Sequence replacements in a minibinder against a bacterial AMMECR1 domain-containing protein

The target was a bacterial AMMECR1 domain-containing protein.

Target sequence: MPTDPLGSALLVSARNAIGAKFGRPPQPVTPLPELTAPGASFVTLTQNGQLRGCIGSLEAQRPLASDVAENAFAAAFRDRRFPPLSEQELPRTRVEVSLLTPAEPFPVRSEEDALARLRPGVDGLILSYGRRRATFLPQVWESLPEPRQFMAQLKLKAGLAADFWDPEIRLARYGVRKWKET

Starting binder sequence: MSEDYDLDAFESLSPNIKEVLQNIFEAARRRRRRGRPTPESAIRDTRLIYAMFGDILEDPEDMDKLLEMYRQA

Predicted complex (target, then binder):
């Protein structure tokens, strides 16, 4: 079990949500301010290192504790790639929670400045221009390791031309924190 | 590559999104030629597809179809 109080609370929240389907009493969850603040998470279930379910949120629209609980339930029972999780599967099922950290403004002088300062494999990136908005999570770097291509595809996702740049483009970046049951 | 992915099955996706998908699938194809699949790669691919497109796909069956196309790239 992780020693981080937030990670422990999120892993327990996820397991409680799954166990509730089977009438299992919840384990106590330490109250933390982060649990009531809006948060976006992914819950991944594995068995013997293999995927058993994975559901997540890309936007922080509901309290983090609720987001984790709902994603855990969906990963266990509503991931269409798998049958609903059975109670006898619980002891061999491992939970991982990924939390998107709050986005922070990423002010840049130019596109070339942005490209030079992006951190491949690390930065999640949000691009906004007028009503257009798109987000890539850090995992996207695995497919687009070159910053110019990463930015070009993000612009396309936002409905902009791949080579478009305007000083009114606003960027924000964020990270991902992960906790896994052992 | 001369092979195109059948993105017409996704009528609600804009031409820009289809272009992003084409580029992502091509990048995945290049990466797989250099490496061997592992059990961990299925977890990674699922997270990647959610990371790129989870905010724009409305039908869960579309997400499943997209993941399958990605794995076959």
């Amino acid at each position: 079990m992780p020693t981080d109080p937030l990670g422990s609370a999120l892993l327990v929240s996820a397991r409680n949500a799954i166990g509730a389907k089977f009438g299992r009493p919840p384990q106590p969850v330490t109250p933390l301010p982060e649990l009531t603040a809006p948060g976006a998470s992914f819950v991944t279930l594995t068995q013997n290192g293999q995927l058993r379910g994975c559901i997540g949120s890309l936007e922080a629209q509901r309290p983090l504790a609720s987001d984790v609980a709902e994603n855990a339930f969906a990963a266990a029972f509503r991931d269409r790639r798998f049958p609903p999780l059975s109670e006898q599967e619980l002891p061999r099922t491992r939970v991982e929670v990924s939390l998107l950290t709050p986005a922070e403004p990423f002010p840049v002088r130019s596109e070339e400045d942005a490209l030079a300062r992006l951190r491949p494999g690390v930065d999640g990136l949000i691009l906004s221009y007028g009503r257009r908005r798109a987000t890539f999570l850090p995992q996207v770097w695995e497919s687009l390791p070159e910053p110019r291509q990463f930015m070009a595809q993000l612009k396309l996702k936002a409905g902009l031309a791949a080579d478009f740049w305007d000083p009114e483009i606003r960027l924000a970046r964020y990270g991902v924190r992960k906790w896994k049951e052992t | 590559m001369s092979e195109d992915y059948d993105l017409d099955a996704f009528e609600s996706l804009s031409p820009n999104i289809k272009e992003v998908l084409q580029n992502i699938f091509e990048a995945a194809r290049r990466r797989r030629r250099r490496g061997r699949p592992t059990p961990e790669s299925a977890i990674r691919d699922t997270r990647l597809i959610y990371a790129m497109f989870g905010d724009i796909l409305e039908d869960p069956e579309d997400m499943d179809k997209l993941l399958e196309m990605y794995r076959q790239a």

All structures and outcomes reported here were computed, and they remain plausible predictions that no measurement has verified.

In round 1, with I17->S, the binder likely ranked far below the starting design, which served as the first reference. Binder I17, in helix 2, had packed against target K157. The variant could not be placed reliably on the target, so its contacts were unknown. A small polar serine presumably could not cover the aliphatic part of the lysine as isoleucine had.

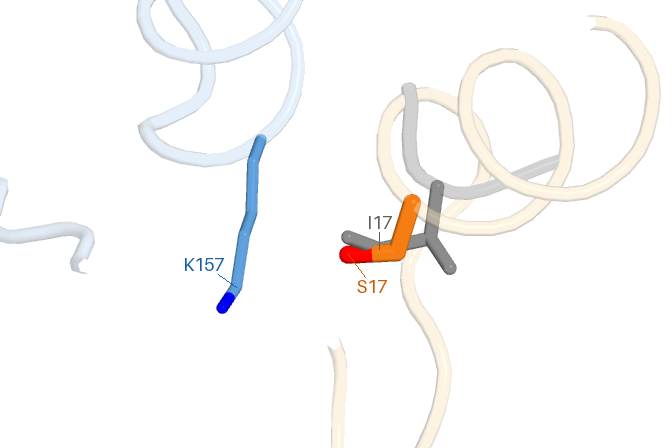
Binder I17->S beside target K157, with the old side chain in gray, the new one in orange and the target in blue. The close-ups each come from a single predicted structure, whose polar contacts are dashed; the discussion ignores those that don't recur across predictions.

In round 2, N16->G was predicted to weaken binding. Binder N16, also in helix 2, had hydrogen-bonded to the backbone of target L156 and L160 and rested against L156. No dependable bound structure emerged for the variant. Glycine cannot make side-chain hydrogen bonds and tends to loosen helices, either of which may have mattered in this design.

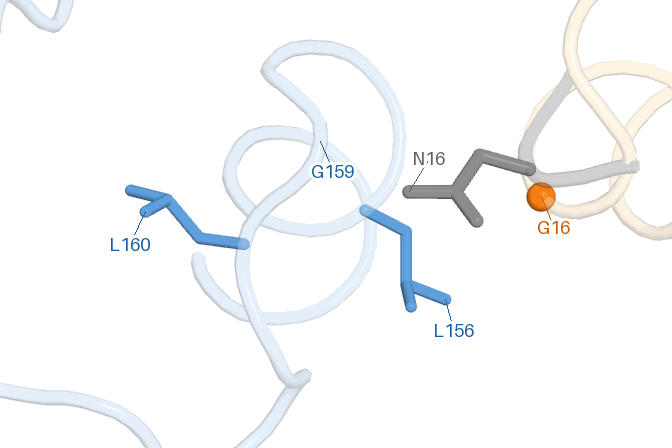
Binder N16->G with target L156, G159 and L160.

Round 3 introduced E19->W, likely giving a far poorer binder than the reference. Binder E19 had lain against target L156 from helix 2, whereas the variant's position on the target was uncertain. Although a neighbouring leucine might seem to suit a hydrophobic residue, the indole may have been too bulky, or the glutamate's charge may have been useful.

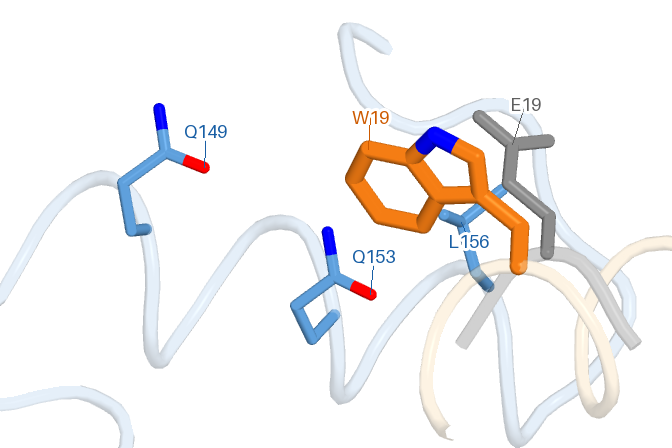
Binder E19->W, laid onto the earlier design's pose, with target Q149, Q153 and L156.

With L48->Y in round 4, the binder was predicted to fall below the reference. Binder L48, in helix 3, had made a hydrophobic contact with target V140. The variant's binding mode was unresolved, but a longer aromatic side chain ending in a hydroxyl plausibly fitted that space less well.

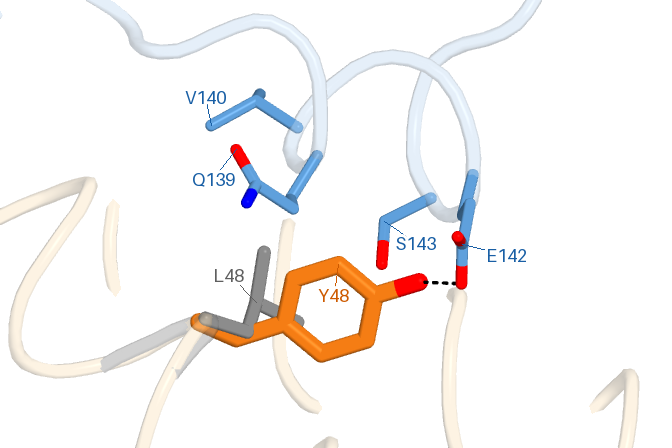
Binder L48->Y with target Q139, V140, E142 and S143.

In round 5, E19->G and I24->M together were expected to make the binder hold the target less strongly. These helix 2 residues had touched target L156 and L144, respectively. The variant gave no trustworthy arrangement from which to read new contacts, and the loss could not be assigned to either replacement alone.

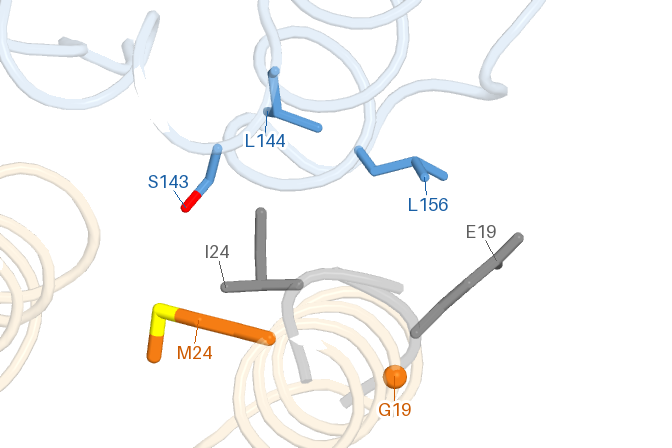
Binder E19->G and I24->M with target S143, L144 and L156.

Round 6 made A51->H, a likely poorer binder than the reference, which was still the starting design. Binder A51, in helix 3, had sat against target L137. Where the histidine variant would sit was unclear, although a site that accommodated a methyl group may have lacked room for an imidazole ring.

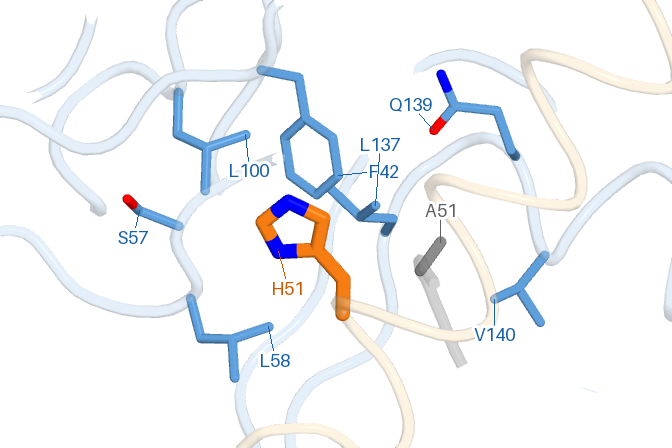
Binder A51->H with target residues including F42, L58, L137 and Q139.

With M52->A and L67->I in round 7, the binder likely ranked above the reference, and both replacements were carried forward. In helix 3, binder M52 had contacted target F136 and V140 and formed a backbone hydrogen bond with target K157. A52 kept all but the V140 contact. In helix 4, binder I67 lay against target R81, as L67 had. Elsewhere, binder V20 gained contact with target Q153, and binder A51 formed a backbone-to-backbone hydrogen bond with target L137. The smaller residue at 52 may have let helix 3 settle closer, although this round did not separate the two replacements.

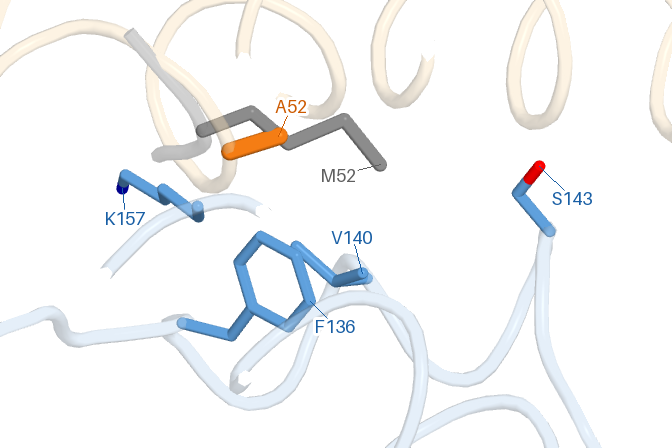
Binder M52->A with target F136, V140, S143 and K157.

In round 8, E58->K was predicted to strengthen binding, and the variant became the reference. Neither residue at this binder loop position held a steady contact with the target, although binder V20 newly reached target F136. The contacts did not directly explain the gain. Reversing the charge may have altered longer-range electrostatics or eased repulsion within an acidic stretch of the binder.

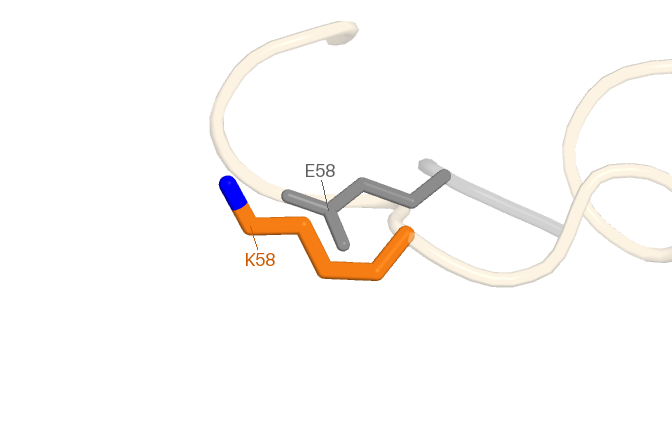
Binder E58->K, with no target residue close enough to be drawn.

Round 9 introduced N23->D, likely a far poorer binder than the reference. Binder N23, in helix 2, had hydrogen-bonded to and packed against target Q153, and D23 did both as well. Only the contact between binder V20 and target F136 disappeared, which seemed too little to explain so large a drop. One possibility was the cost of partly burying a carboxylate against an uncharged partner.

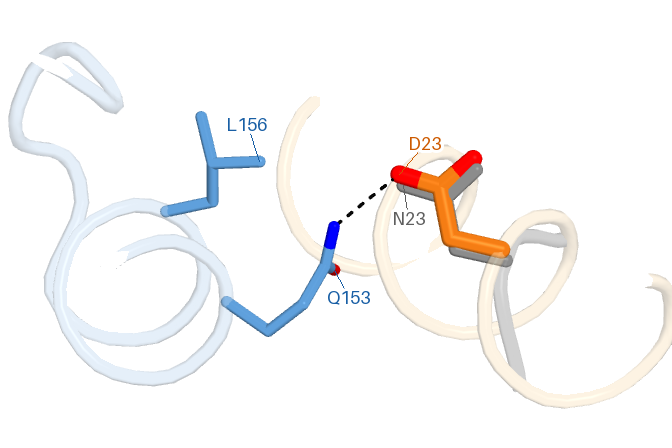
Binder N23->D with target Q153 and L156.

With T46->K and I67->V in round 10, the binder likely ranked below the reference. Binder T46, in helix 3, had packed against target C54 and R81 and hydrogen-bonded to R81. K46 kept the packing, reached target L51 and formed a salt bridge with target D79, but it lost the hydrogen bond and brought a positive charge close to R81. Binder I67 had only grazed R81, and V67 made no lasting contact. Binder V20 also parted from target F136. Repulsion may have outweighed the new salt bridge, but neither replacement was tested alone.

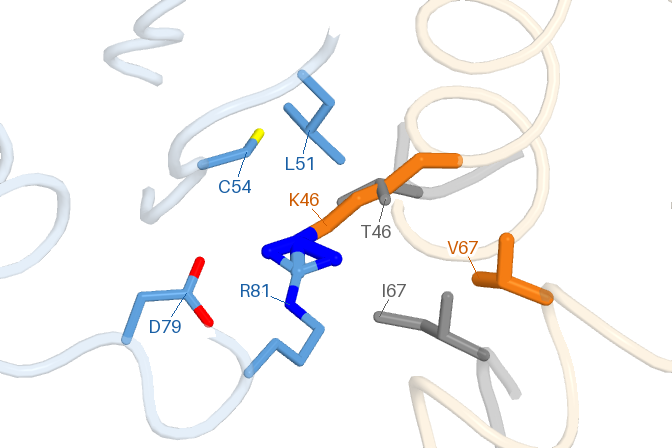
Binder T46->K and I67->V with target L51, C54, D79 and R81.

In round 11, E61->D was predicted to leave binding about as strong as before, and it was not kept. Binder E61, in helix 4, had only brushed target R80, whereas D61 formed a salt bridge with it. Binder I24 also gained contact with target S143. The new ion pair may have added little because water competes well for charged groups.

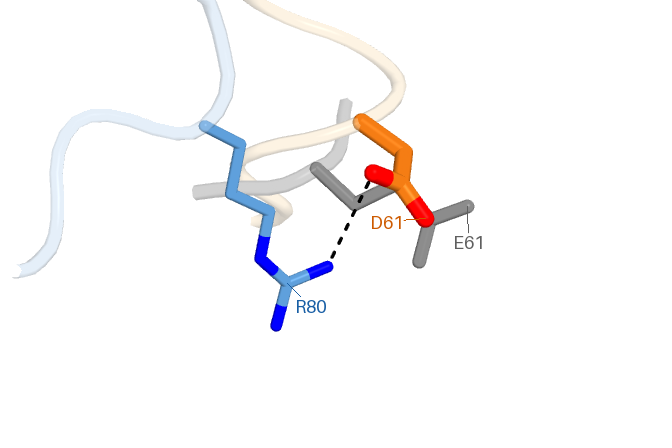
Binder E61->D with target R80.

Round 12 made A52->L, giving a likely weaker binder than the reference. Like alanine, binder L52 touched target F136 and kept the backbone hydrogen bond to target K157, and it restored the contact with target V140 that methionine had made. However, binder V20 lost target F136 and Q153, and binder A27 lost target S143. Together with round 7, this suggested that a large residue at 52 reached V140 at the price of holding helix 2 away from the target.

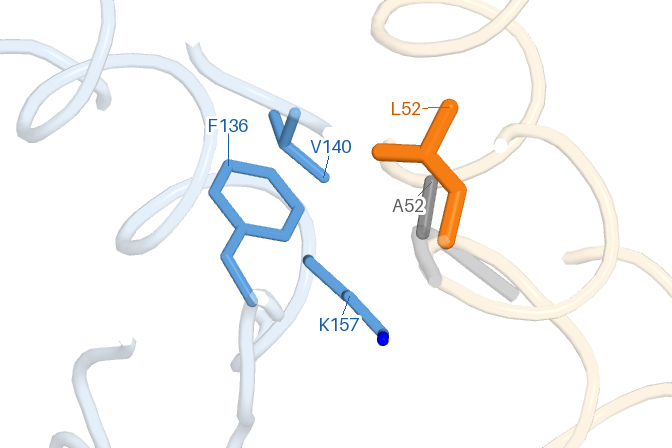
Binder A52->L with target F136, V140 and K157.

With A51->G in round 13, the binder was predicted to rank above the reference, and it took that role. Binder A51 had packed against target L137 and Q139. G51 gave up this packing but retained the backbone-to-backbone hydrogen bond with L137. Binder R47 gained contact with Q139, while binder V20 lost target F136. Glycine usually costs helix stability, so its advantage here, alongside the result for histidine, suggested that a close backbone approach mattered more than side-chain packing.

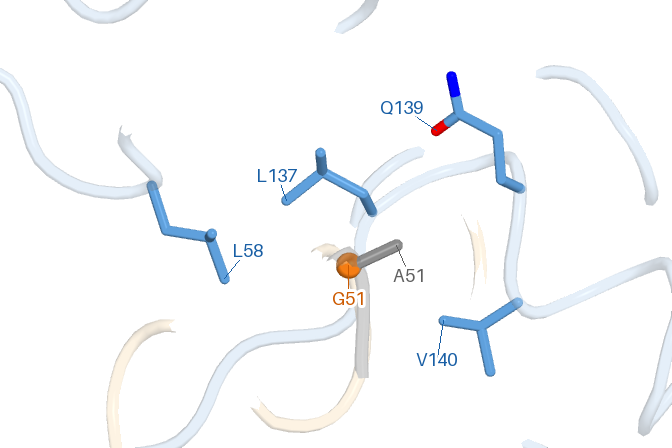
Binder A51->G with target L58, L137, Q139 and V140.

In round 14, N16->G, now applied to the updated reference, was expected to give about equally strong binding, and it was not adopted. The hydrogen bonds from binder N16 to the backbone of target L156 and L160 vanished, and G16 made only marginal contact with L156. Binder V20 regained target F136. The same replacement had been unfavourable in round 2, so the intervening changes may have made the interface less dependent on this asparagine.

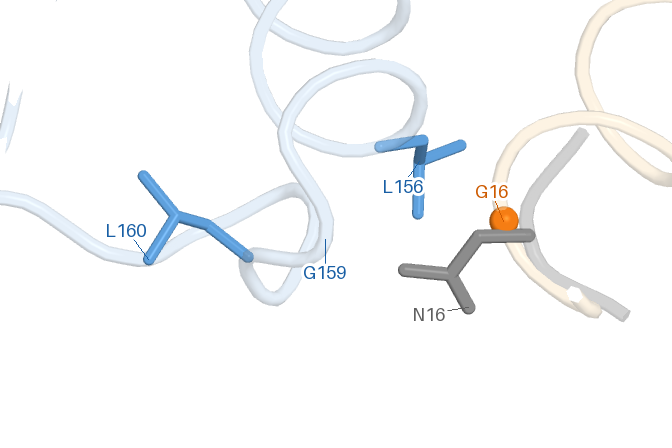
Binder N16->G with target L156, G159 and L160.

Round 15 introduced I24->L, likely on par with the reference, which was retained. Binder I24 had contacted target S143 and L144, with a backbone hydrogen bond to S143, and L24 kept only the L144 contact. Binder A27 also lost S143. Binder N16 stopped packing against target L156 and exchanged its hydrogen bond to the backbone of target L160 for one to that of K157. A similarly sized aliphatic residue beside L144 appeared sufficient.

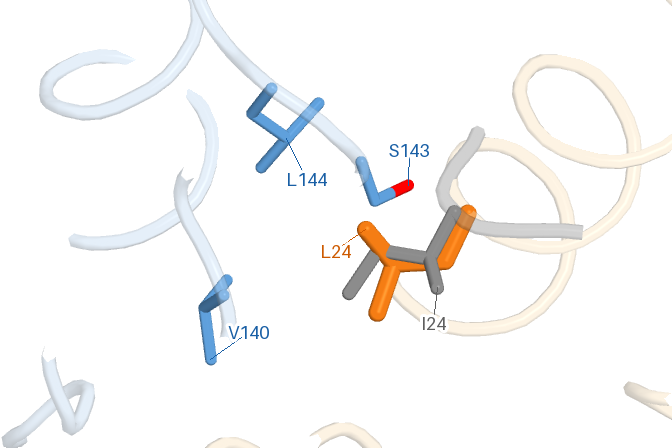
Binder I24->L with target V140, S143 and L144.

With E61->D in round 16, the binder likely ranked alongside the reference, and the replacement was again left out. By now binder E61 both packed against target R80 and formed a salt bridge with it, and D61 did the same. Binder N16 lost its hydrogen bond to the backbone of target L160. Either acidic side chain seemed able to serve the flexible arginine.

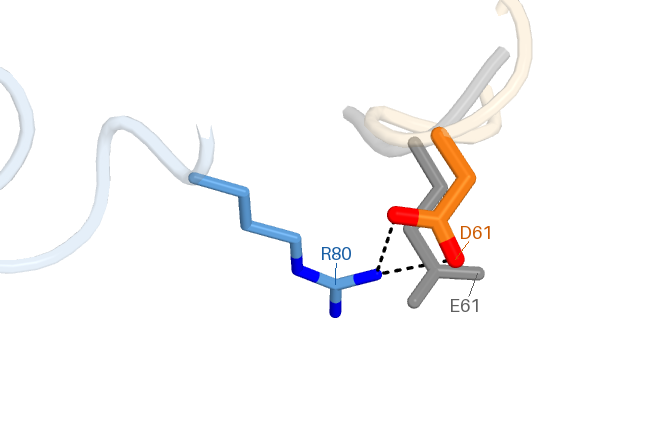
Binder E61->D with target R80.

The best design overall was that of round 13, carrying A51->G, M52->A, E58->K and L67->I. It was predicted to be a far better binder than the starting design, and its interface was modelled with confidence.

Final binder sequence: MSEDYDLDAFESLSPNIKEVLQNIFEAARRRRRRGRPTPESAIRDTRLIYGAFGDILKDPEDMDKLIEMYRQA

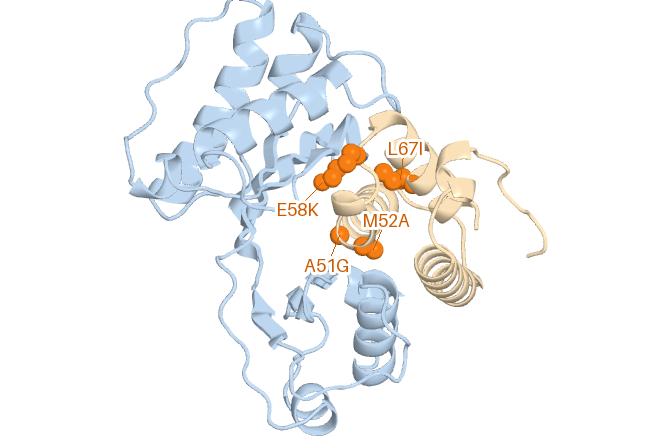
The whole final complex, with the target in pale blue, the binder in pale orange and the side chains that differ from the start as orange spheres.

Overall, the predictions favoured very small residues where binder helix 3 met target F136 and L137: glycine at 51 and alanine at 52, both hydrogen-bonding through the backbone. Nearby, leucine was preferred to tyrosine at binder position 48. In helix 2 they favoured hydrophobic I17 against target K157, neutral N23 against target Q153, E19 beside target L156, and isoleucine or leucine at 24 against target L144. Binder N16 mattered in the starting design but was dispensable later. Lysine was preferred to glutamate at binder loop position 58, and either acid at 61 suited target R80. The modelled interface also included binder T46 hydrogen-bonded to target R81, and untested salt bridges from binder R47 and D55 to target E96 and K157, respectively.

The predictions argued against added bulk at binder positions 19, 48, 51 and 52, serine at 17, a negative charge at 23 and, less certainly, a positive charge at 46 beside target R81. Added side-chain contacts did not reliably improve predicted binding, and this target appeared to respond better to a binder whose backbone could approach it closely.